# Refining a Two-Helix Minibinder Against a Bacterial HEPN Domain

The target was a HEPN domain-containing protein from bacteria; the stretch used may be one domain of a longer chain. The binder was a minibinder of 67 residues. Every structure and ranking described here was computed, and none has been tested in the laboratory.

Target sequence: MKHNDKNKAALIQYRIEQANNTIETVLLLIENDKYNAAVNRIYYGMFYILLAIAVKTGFETSKHQQLIGWFNKTFIKEDILPKRFGKTISQVFKSRQISDYEAFVEFEKKEVLQLFEDMKDFIKTLEEYLKNN

Starting design: QIREVLELFERAYELNRALKRLVRSIREASGSDDDDDDTDDLEDAVDDFMERIFSAIDRELAAALAQ

This is the structural model for those sequences.
Amino acid sequence: MKHNDKNKAALIQYRIEQANNTIETVLLLIENDKYNAAVNRIYYGMFYILLAIAVKTGFETSKHQQLIGWFNKTFIKEDILPKRFGKTISQVFKSRQISDYEAFVEFEKKEVLQLFEDMKDFIKTLEEYLKNN
Amino acid sequence: QIREVLELFERAYELNRALKRLVRSIREASGSDDDDDDTDDLEDAVDDFMERIFSAIDRELAAALAQ
């Protein structure tokens, strides 16, 4: 019981750190013109903070779309978190799929910078939610 | 040291794309995605594997930037 709570808190903190470390990675990739890789890392940074919220609430899944669906249903549809984040995670997930699968699609710097701002907003807001709840 | 971390990301990202294209090729060869739990499981395994690699590289970058 106590041991399980200690492990839960440690895992939440680990996922928060993962998300914040990914911000640094994205900045490096953008600075070095690695835009497709940056989009991949933008998505995963957002995914990591979603995993932190999932751990906090006891929701478990290994499936990316199930996690996103749960997030939208539980937090966006119920107006617990701003509706823009439902759009943000959907857009970034789609962009990540394009980045991973398409050999000749390249993202432009302007697009990636906007996604990066959306990533930072998403992570900051969700981390604050975790601290207050 | 930052350049070494960038090289690791580039190589890991290339591997990620190669593995994802392999999954896509397997899925296309099967001709259907309705009852294709095996290729969905394979894609999840690739994502899980690559996530662990990227996480290790992220930690190395964070350590390098803290210096």

The starting design laid two helices against the target. On helix 1, the binder's Ile2, Leu6 and Phe9 packed on the target's Leu28, Asn32 and Thr25. Tyr13 sat against Asn36, Ala37 and Asn40 and hydrogen-bonded to Ser99. Further along, Asn16, Arg17, Lys20, Arg21 and Arg24 met the target's loop region around Asp100 to Ala103. On helix 2, Asp41 and Asp44 paired with Lys63, Asp47 with Arg96, Glu51 with Arg15, and Asp58 with Arg41, while Leu61 packed on Thr25 and Leu28.

This design was the first reference. Each step was compared with the current reference, and its replacements were carried forward only if it ranked higher.

## 1. Lys20→Arg

With this replacement on helix 1, predicted affinity was about the same, and the reference stayed as it was. Lys20 had formed a salt bridge with the target's Asp100 and packed on Tyr101, despite the like charge of Arg96 nearby. Arg20 kept all of this and added a hydrogen bond to Tyr44. Because the positive charge was preserved, the even result was probably to be expected.

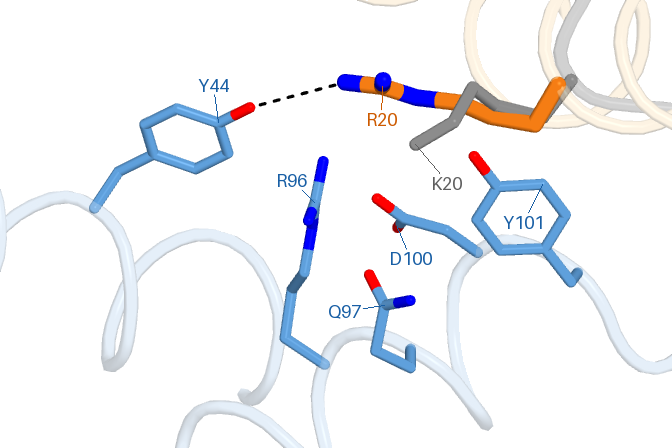
Lys20→Arg, with the old side chain in gray, the new one in orange and the target's Tyr44, Arg96, Gln97, Asp100 and Tyr101 in blue. Throughout, dashed lines are the polar contacts of just the one model drawn; some don't hold up in repeat predictions, and the text doesn't count them.

## 2. Leu61→Tyr

This replacement, near the end of helix 2, ranked higher than the reference and became part of it. Leu61 had packed on the target's Thr25 and Leu28. Tyr61 held both and also reached Glu24. A larger, aromatic side chain offers more surface for packing, which may account for the gain. Elsewhere, Phe9 gained packing on Leu28 while Ile2 lost it.

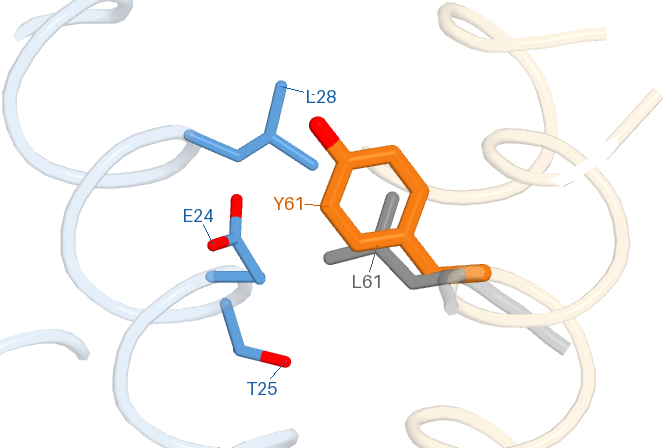
Leu61→Tyr beside the target's Glu24, Thr25 and Leu28.

## 3. Asn16→Leu

Predicted affinity hardly moved when Asn16, on helix 1, became leucine, so the reference was unchanged. Asn16 had hydrogen-bonded to the target's Asp100. Leucine cannot form that bond with its side chain, and it made only slight contact with Asn40 and Asp100. The lost hydrogen bond apparently counted for little in the prediction.

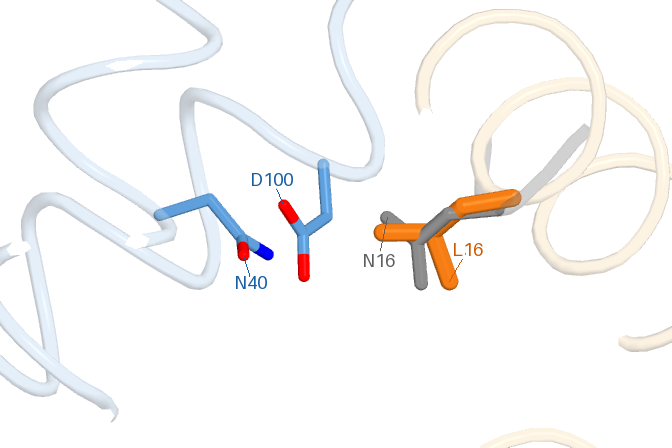
Asn16→Leu, shown with the target's Asn40 and Asp100.

## 4. Tyr13→Asp and Asp47→His

Together, these replacements ranked lower than the reference and were dropped. Tyr13 had packed on the target's Asn36, Ala37 and Asn40 and hydrogen-bonded to Ser99, through both its side chain and its backbone. Asp13 kept only the packing on Ala37. On helix 2, His47 exchanged a salt bridge with Arg96 for contact with Tyr44. The small, charged Asp13 probably could not replace the broad aromatic ring, but the step does not separate the two changes.

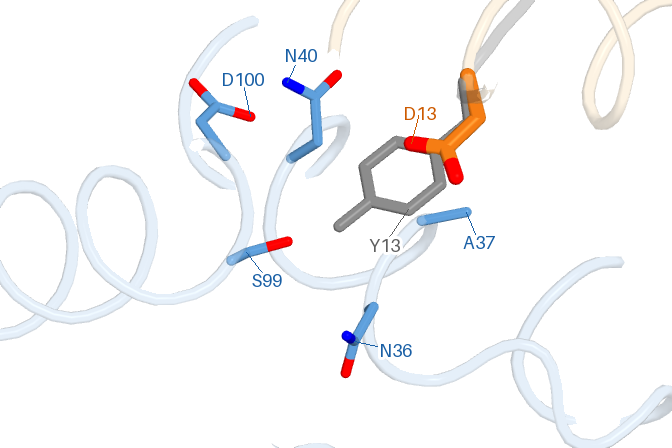
Tyr13→Asp, with the target's Asn36, Ala37, Asn40, Ser99 and Asp100.

## 5. Arg17→Glu and Lys20→Glu

Reversing two charges on helix 1 left the design with far lower predicted affinity, and the reference stood. Arg17 had hydrogen-bonded to the backbone of the target's Ser99, Glu102 and Ala103; Glu17 lost those bonds and lay near the like charge of Asp100. Glu20 gained a salt bridge with Arg96 but gave up the one with Asp100. Placing two negative side chains near Asp100 likely caused repulsion, though the share due to each is unknown.

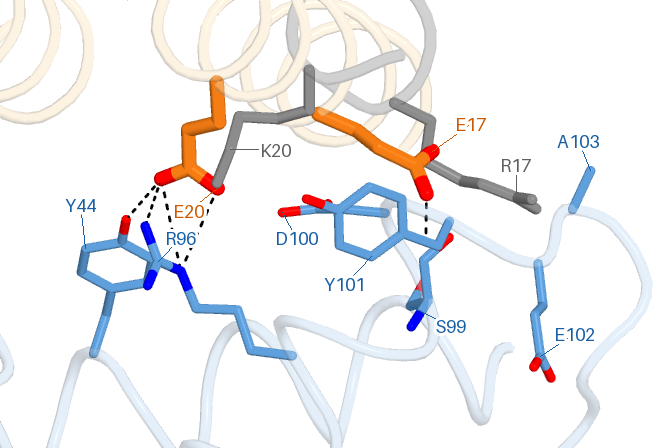
Arg17→Glu and Lys20→Glu, facing the target's Tyr44, Arg96, Ser99, Asp100, Tyr101, Glu102 and Ala103.

## 6. Lys20→His

Histidine at this position ranked about level with the reference, which was kept. Lys20's salt bridge with the target's Asp100 disappeared, while packing on Tyr101 remained and a hydrogen bond to Arg96 appeared. Like the arginine before it, this side chain suggests that position 20 tolerated some variety; the salt bridge itself did not seem essential to the ranking.

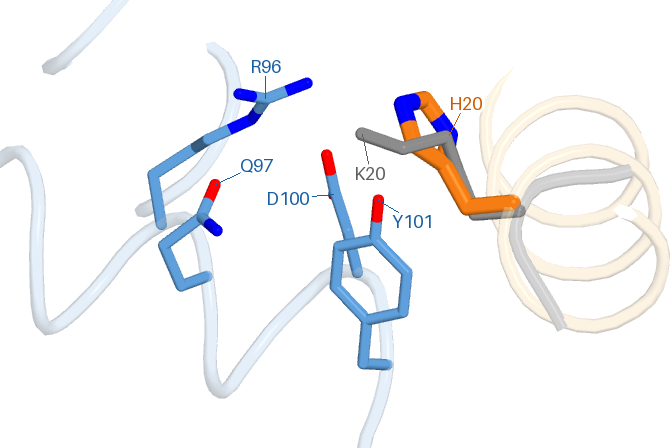
Lys20→His, with the target's Arg96, Gln97, Asp100 and Tyr101.

## 7. Leu6→Gln and Arg21→Tyr

This pair, both on helix 1, ranked far lower and was not carried forward. Leu6 had packed on the target's Leu28 and Asn32. Gln6 still touched both and even added a hydrogen bond to Asn32. Tyr21 lost Arg21's hydrogen bond to the backbone of Tyr101 and its packing on Ala103, leaving no steady contact. Placing a polar side chain against Leu28 may have been costly, but the contacts do not explain so large a drop.

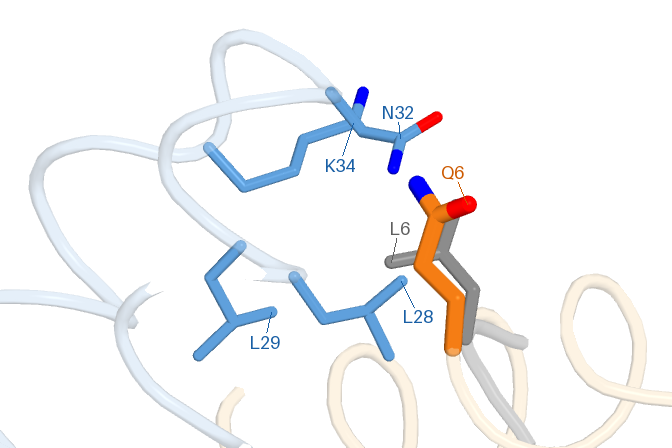
Leu6→Gln, near the target's Leu28, Leu29, Asn32 and Lys34.

## 8. Glu51→Pro and Leu65→Val

Predicted affinity fell far below the reference when these two helix 2 residues changed together, so neither was kept. Glu51 had hydrogen-bonded to the target's Gln18 and Tyr48. Pro51 packed on Tyr44 and Tyr48 and made a backbone hydrogen bond to Tyr48. The shorter Val65 lost Leu65's packing on Glu24. Since proline tends to disturb the middle of a helix, it is a plausible culprit, though not an isolated one.

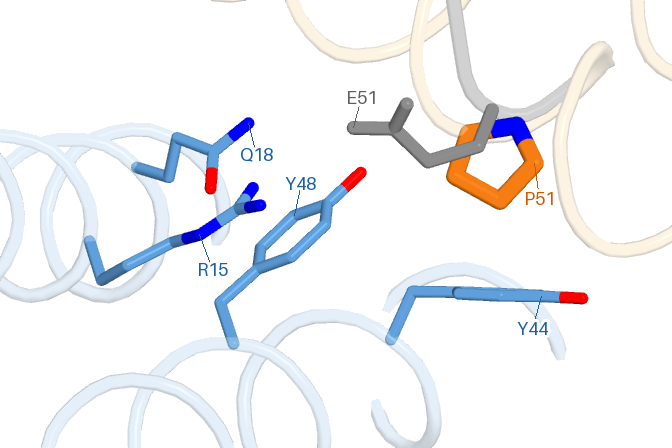
Glu51→Pro, with the target's Arg15, Gln18, Tyr44 and Tyr48.

## 9. Glu51→Tyr and Tyr61→Trp

The two aromatic replacements on helix 2 ranked lower as a pair, leaving the reference in place. Tyr51 packed on the target's Gln18 and Tyr48 and hydrogen-bonded to Arg15 and Gln18. Trp61, however, packed only on Leu28, where Tyr61 had also touched Glu24 and Thr25. Greater size evidently did not guarantee broader contact at position 61. Which replacement did more harm remains open.

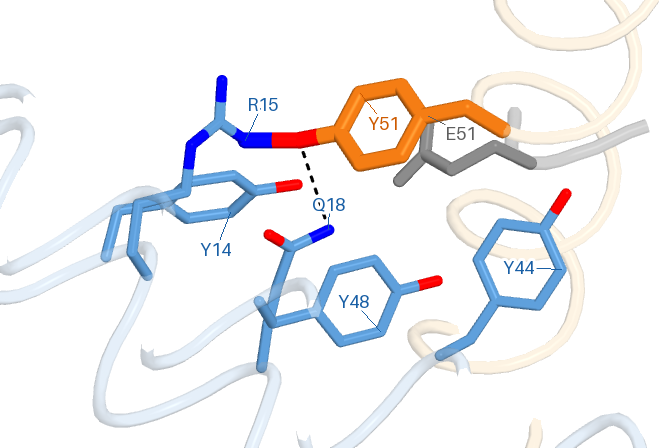
Glu51→Tyr, with the target's Tyr14, Arg15, Gln18, Tyr44 and Tyr48.

## 10. Glu10→Lys and Asp47→Ala

With one replacement on each helix, the design ranked lower, and the reference was retained. Glu10 had packed on the target's Lys34; Lys10 had no steady contact, as might be expected of two positive charges brought together. Ala47 lost the salt bridge between Asp47 and Arg96 and only brushed Tyr44. Both changes removed a favorable charge pairing or its potential, so the loss cannot be assigned to one.

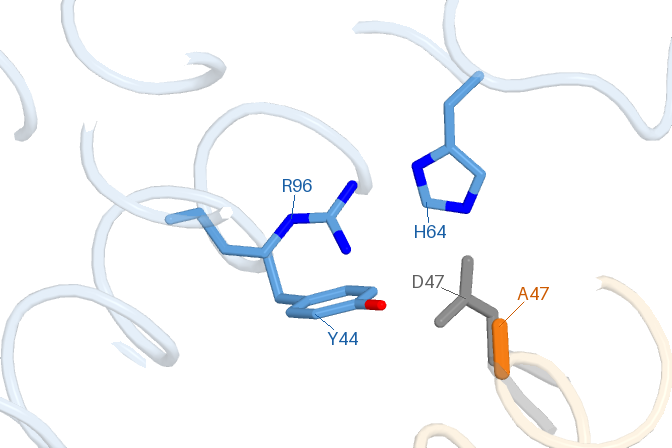
Asp47→Ala, with the target's Tyr44, His64 and Arg96.

## 11. Arg21→Tyr and Asp58→Glu

Predicted affinity was about the same for this pair, and the reference did not change. Tyr21 packed on the target's Tyr101 in place of Arg21's contacts with Tyr101 and Ala103. On helix 2, Glu58 kept Asp58's salt bridge with Arg41 and exchanged a hydrogen bond to Thr25 for one to Thr22, with packing on both threonines. Keeping the negative charge probably helped this longer side chain to stand in for aspartate.

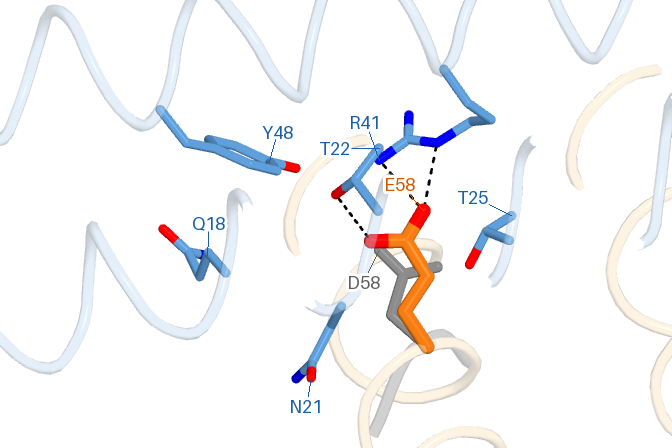
Asp58→Glu, among the target's Gln18, Asn21, Thr22, Thr25, Arg41 and Tyr48.

## 12. Asp47→Pro

This single replacement ranked far lower, so aspartate stayed in the reference. Asp47 had formed a salt bridge with the target's Arg96, whereas Pro47 had no steady contact. Nearby, Glu43 lost its hydrogen bond to Tyr101 and Asp44 its packing on Lys63. Proline cannot supply the usual backbone hydrogen bond within a helix, so a disturbed helix 2 may have added to the loss of charge.

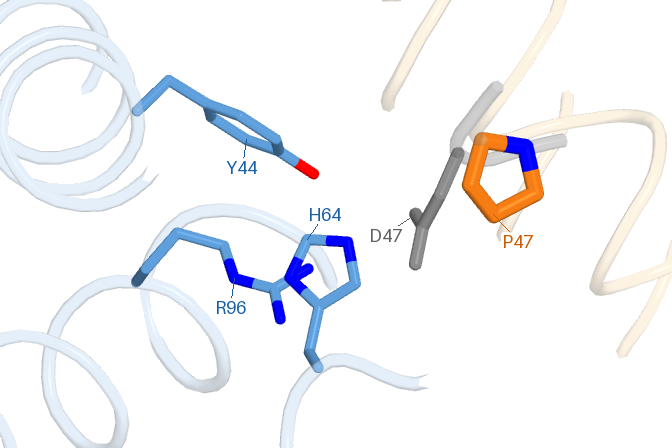
Asp47→Pro, with the target's Tyr44, His64 and Arg96.

## 13. Arg17→Leu and Ser55→Val

The pair ranked lower than the reference and was set aside. Leu17 packed on the target's Tyr101 and Ala103 but lost Arg17's hydrogen bonds to the backbone of Ser99, Glu102 and Ala103. On helix 2, Val55 lost Ser55's hydrogen bonds to Gln18 and Tyr48 and made only faint contact there. Both replacements put nonpolar side chains where polar ones had found partners, a likely but shared cause.

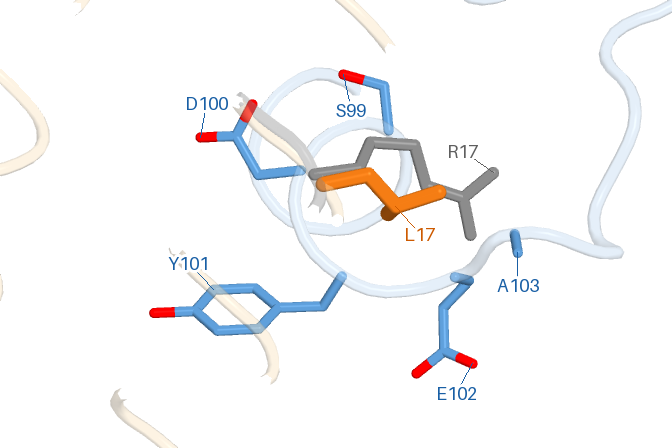
Arg17→Leu, with the target's Ser99, Asp100, Tyr101, Glu102 and Ala103.

## 14. Asp58→Ile

Isoleucine at position 58 brought lower predicted affinity, and the reference kept its aspartate. Asp58 had hydrogen-bonded to the target's Thr25 and formed a salt bridge with Arg41. Ile58 merely packed on Thr25. Its nonpolar side chain could make neither polar contact, which probably contributed to the decline; glutamate, which kept the charge, had fared better in its own pairing.

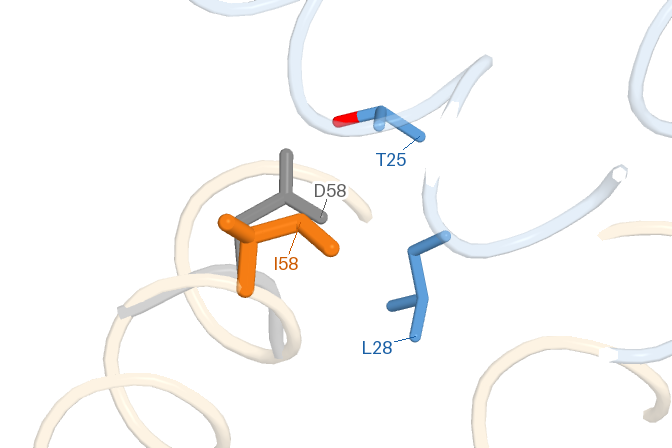
Asp58→Ile, with the old binder laid onto the new pose beside the target's Thr25 and Leu28.

## 15. Leu6→Tyr and Ala62→Tyr

These two tyrosines, one on each helix, ranked far lower, and the reference was left alone. Tyr6 packed on the target's Leu28 and Asn32, just as Leu6 had, and Tyr62 turned a faint touch on Asn21 into packing. Elsewhere, Phe9 lost Leu28 and Leu65 lost Glu24. The added bulk may have unsettled neighboring contacts, but the listed changes do not fully explain the size of the fall.

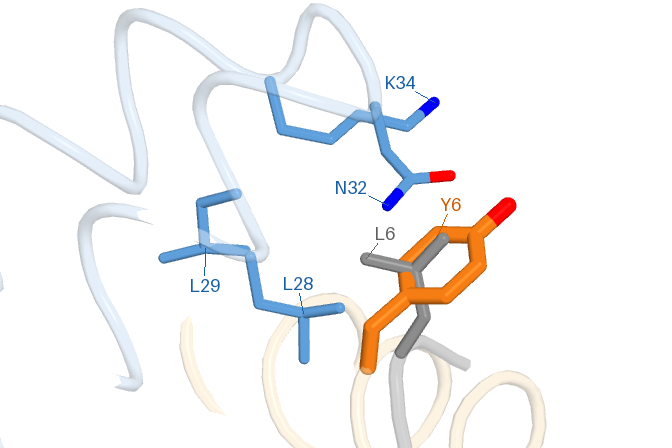
Leu6→Tyr, with the target's Leu28, Leu29, Asn32 and Lys34.

## 16. Asp34→Glu and Glu51→Met

This combination ranked higher, and both replacements entered the reference. Residue 34, in the loop between the helices, had no steady target contact before or after. At position 51, methionine gave up Glu51's hydrogen bonds to the target's Gln18 and Tyr48 but packed on Tyr44, Phe47 and Tyr48. A nonpolar side chain probably suited this aromatic patch, although the pair was never split. The gain came despite lost salt bridges from Lys20 to Asp100 and Asp58 to Arg41.

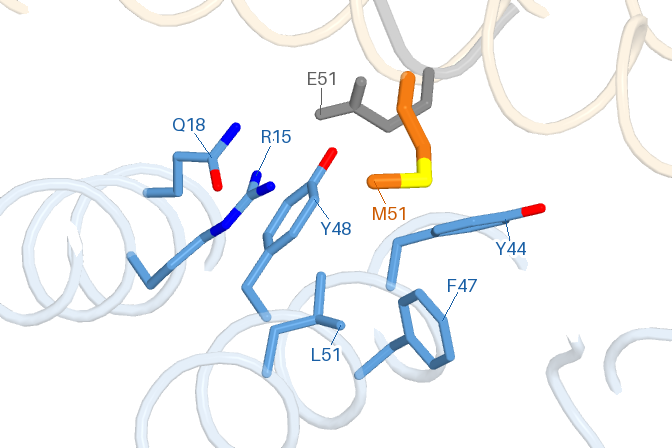
Glu51→Met, with the target's Arg15, Gln18, Tyr44, Phe47, Tyr48 and Leu51.

## 17. Arg17→Gln and Phe54→Gly

Predicted affinity was higher again with this pair, which was carried into the reference. Gln17 kept Arg17's hydrogen bond to the backbone of the target's Ser99 and its packing on Asp100, but lost the bond to the backbone of Glu102. Gly54 gave up Phe54's packing on Arg41. Meanwhile, Phe9 moved from Thr25 and Leu28 to Leu29 and Ala37. The contacts do not show which replacement produced the gain.

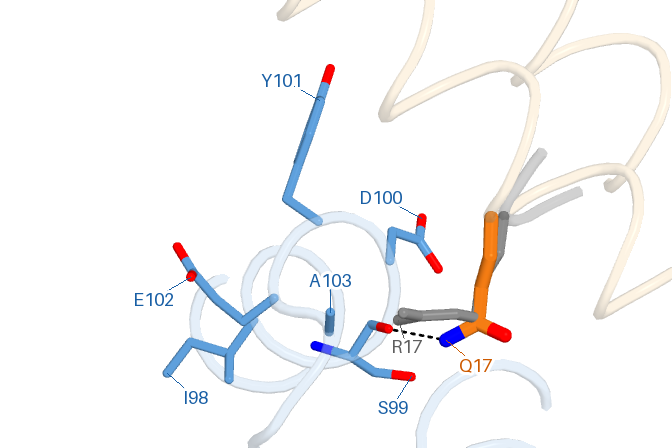
Arg17→Gln, with the target's Ile98, Ser99, Asp100, Tyr101, Glu102 and Ala103.

## The final design

The last reference was the best design overall, ranking far higher than the start, with a confidently predicted interface. It carried five replacements: Arg17→Gln, Asp34→Glu, Glu51→Met, Phe54→Gly and Leu61→Tyr.

Final design: QIREVLELFERAYELNQALKRLVRSIREASGSDEDDDDTDDLEDAVDDFMMRIGSAIDREYAAALAQ

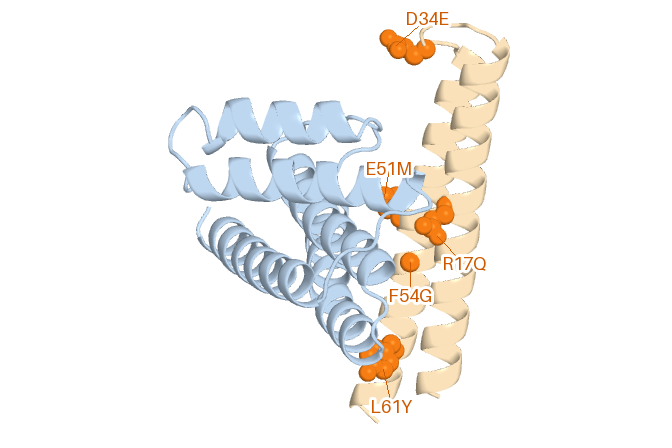
The whole final complex, with the target in pale blue, the binder in pale orange and the side chains that differ from the start as orange spheres.

## What this target wants from a binder

The predictions favored nonpolar packing at both ends of the contact between helix 2 and the target. Tyrosine at position 61, facing the target's Glu24, Thr25 and Leu28, had the clearest support because it was tested alone. Methionine at 51, against Tyr44, Phe47 and Tyr48, looked favorable, but it arrived with another change. On helix 1, leucine at 6 and tyrosine at 13 were best left in place, although their replacements were tried only in pairs.

Charge mattered where the target offered a partner. Aspartate at 47, near Arg96, outlasted every alternative, and proline there was damaging by itself. Position 58, near Arg41, favored an acidic side chain over isoleucine. Position 20 accepted lysine, arginine or histidine. Near Asp100, the paired glutamates at 17 and 20 were a poor choice, while a neutral, polar glutamine at 17 belonged to a successful pair.

The predictions therefore advise against proline within helix 2, added negative charge beside Asp100, and the assumption that a larger side chain or one more contact must help. Asn16's hydrogen bond, for one, could be lost with little predicted effect.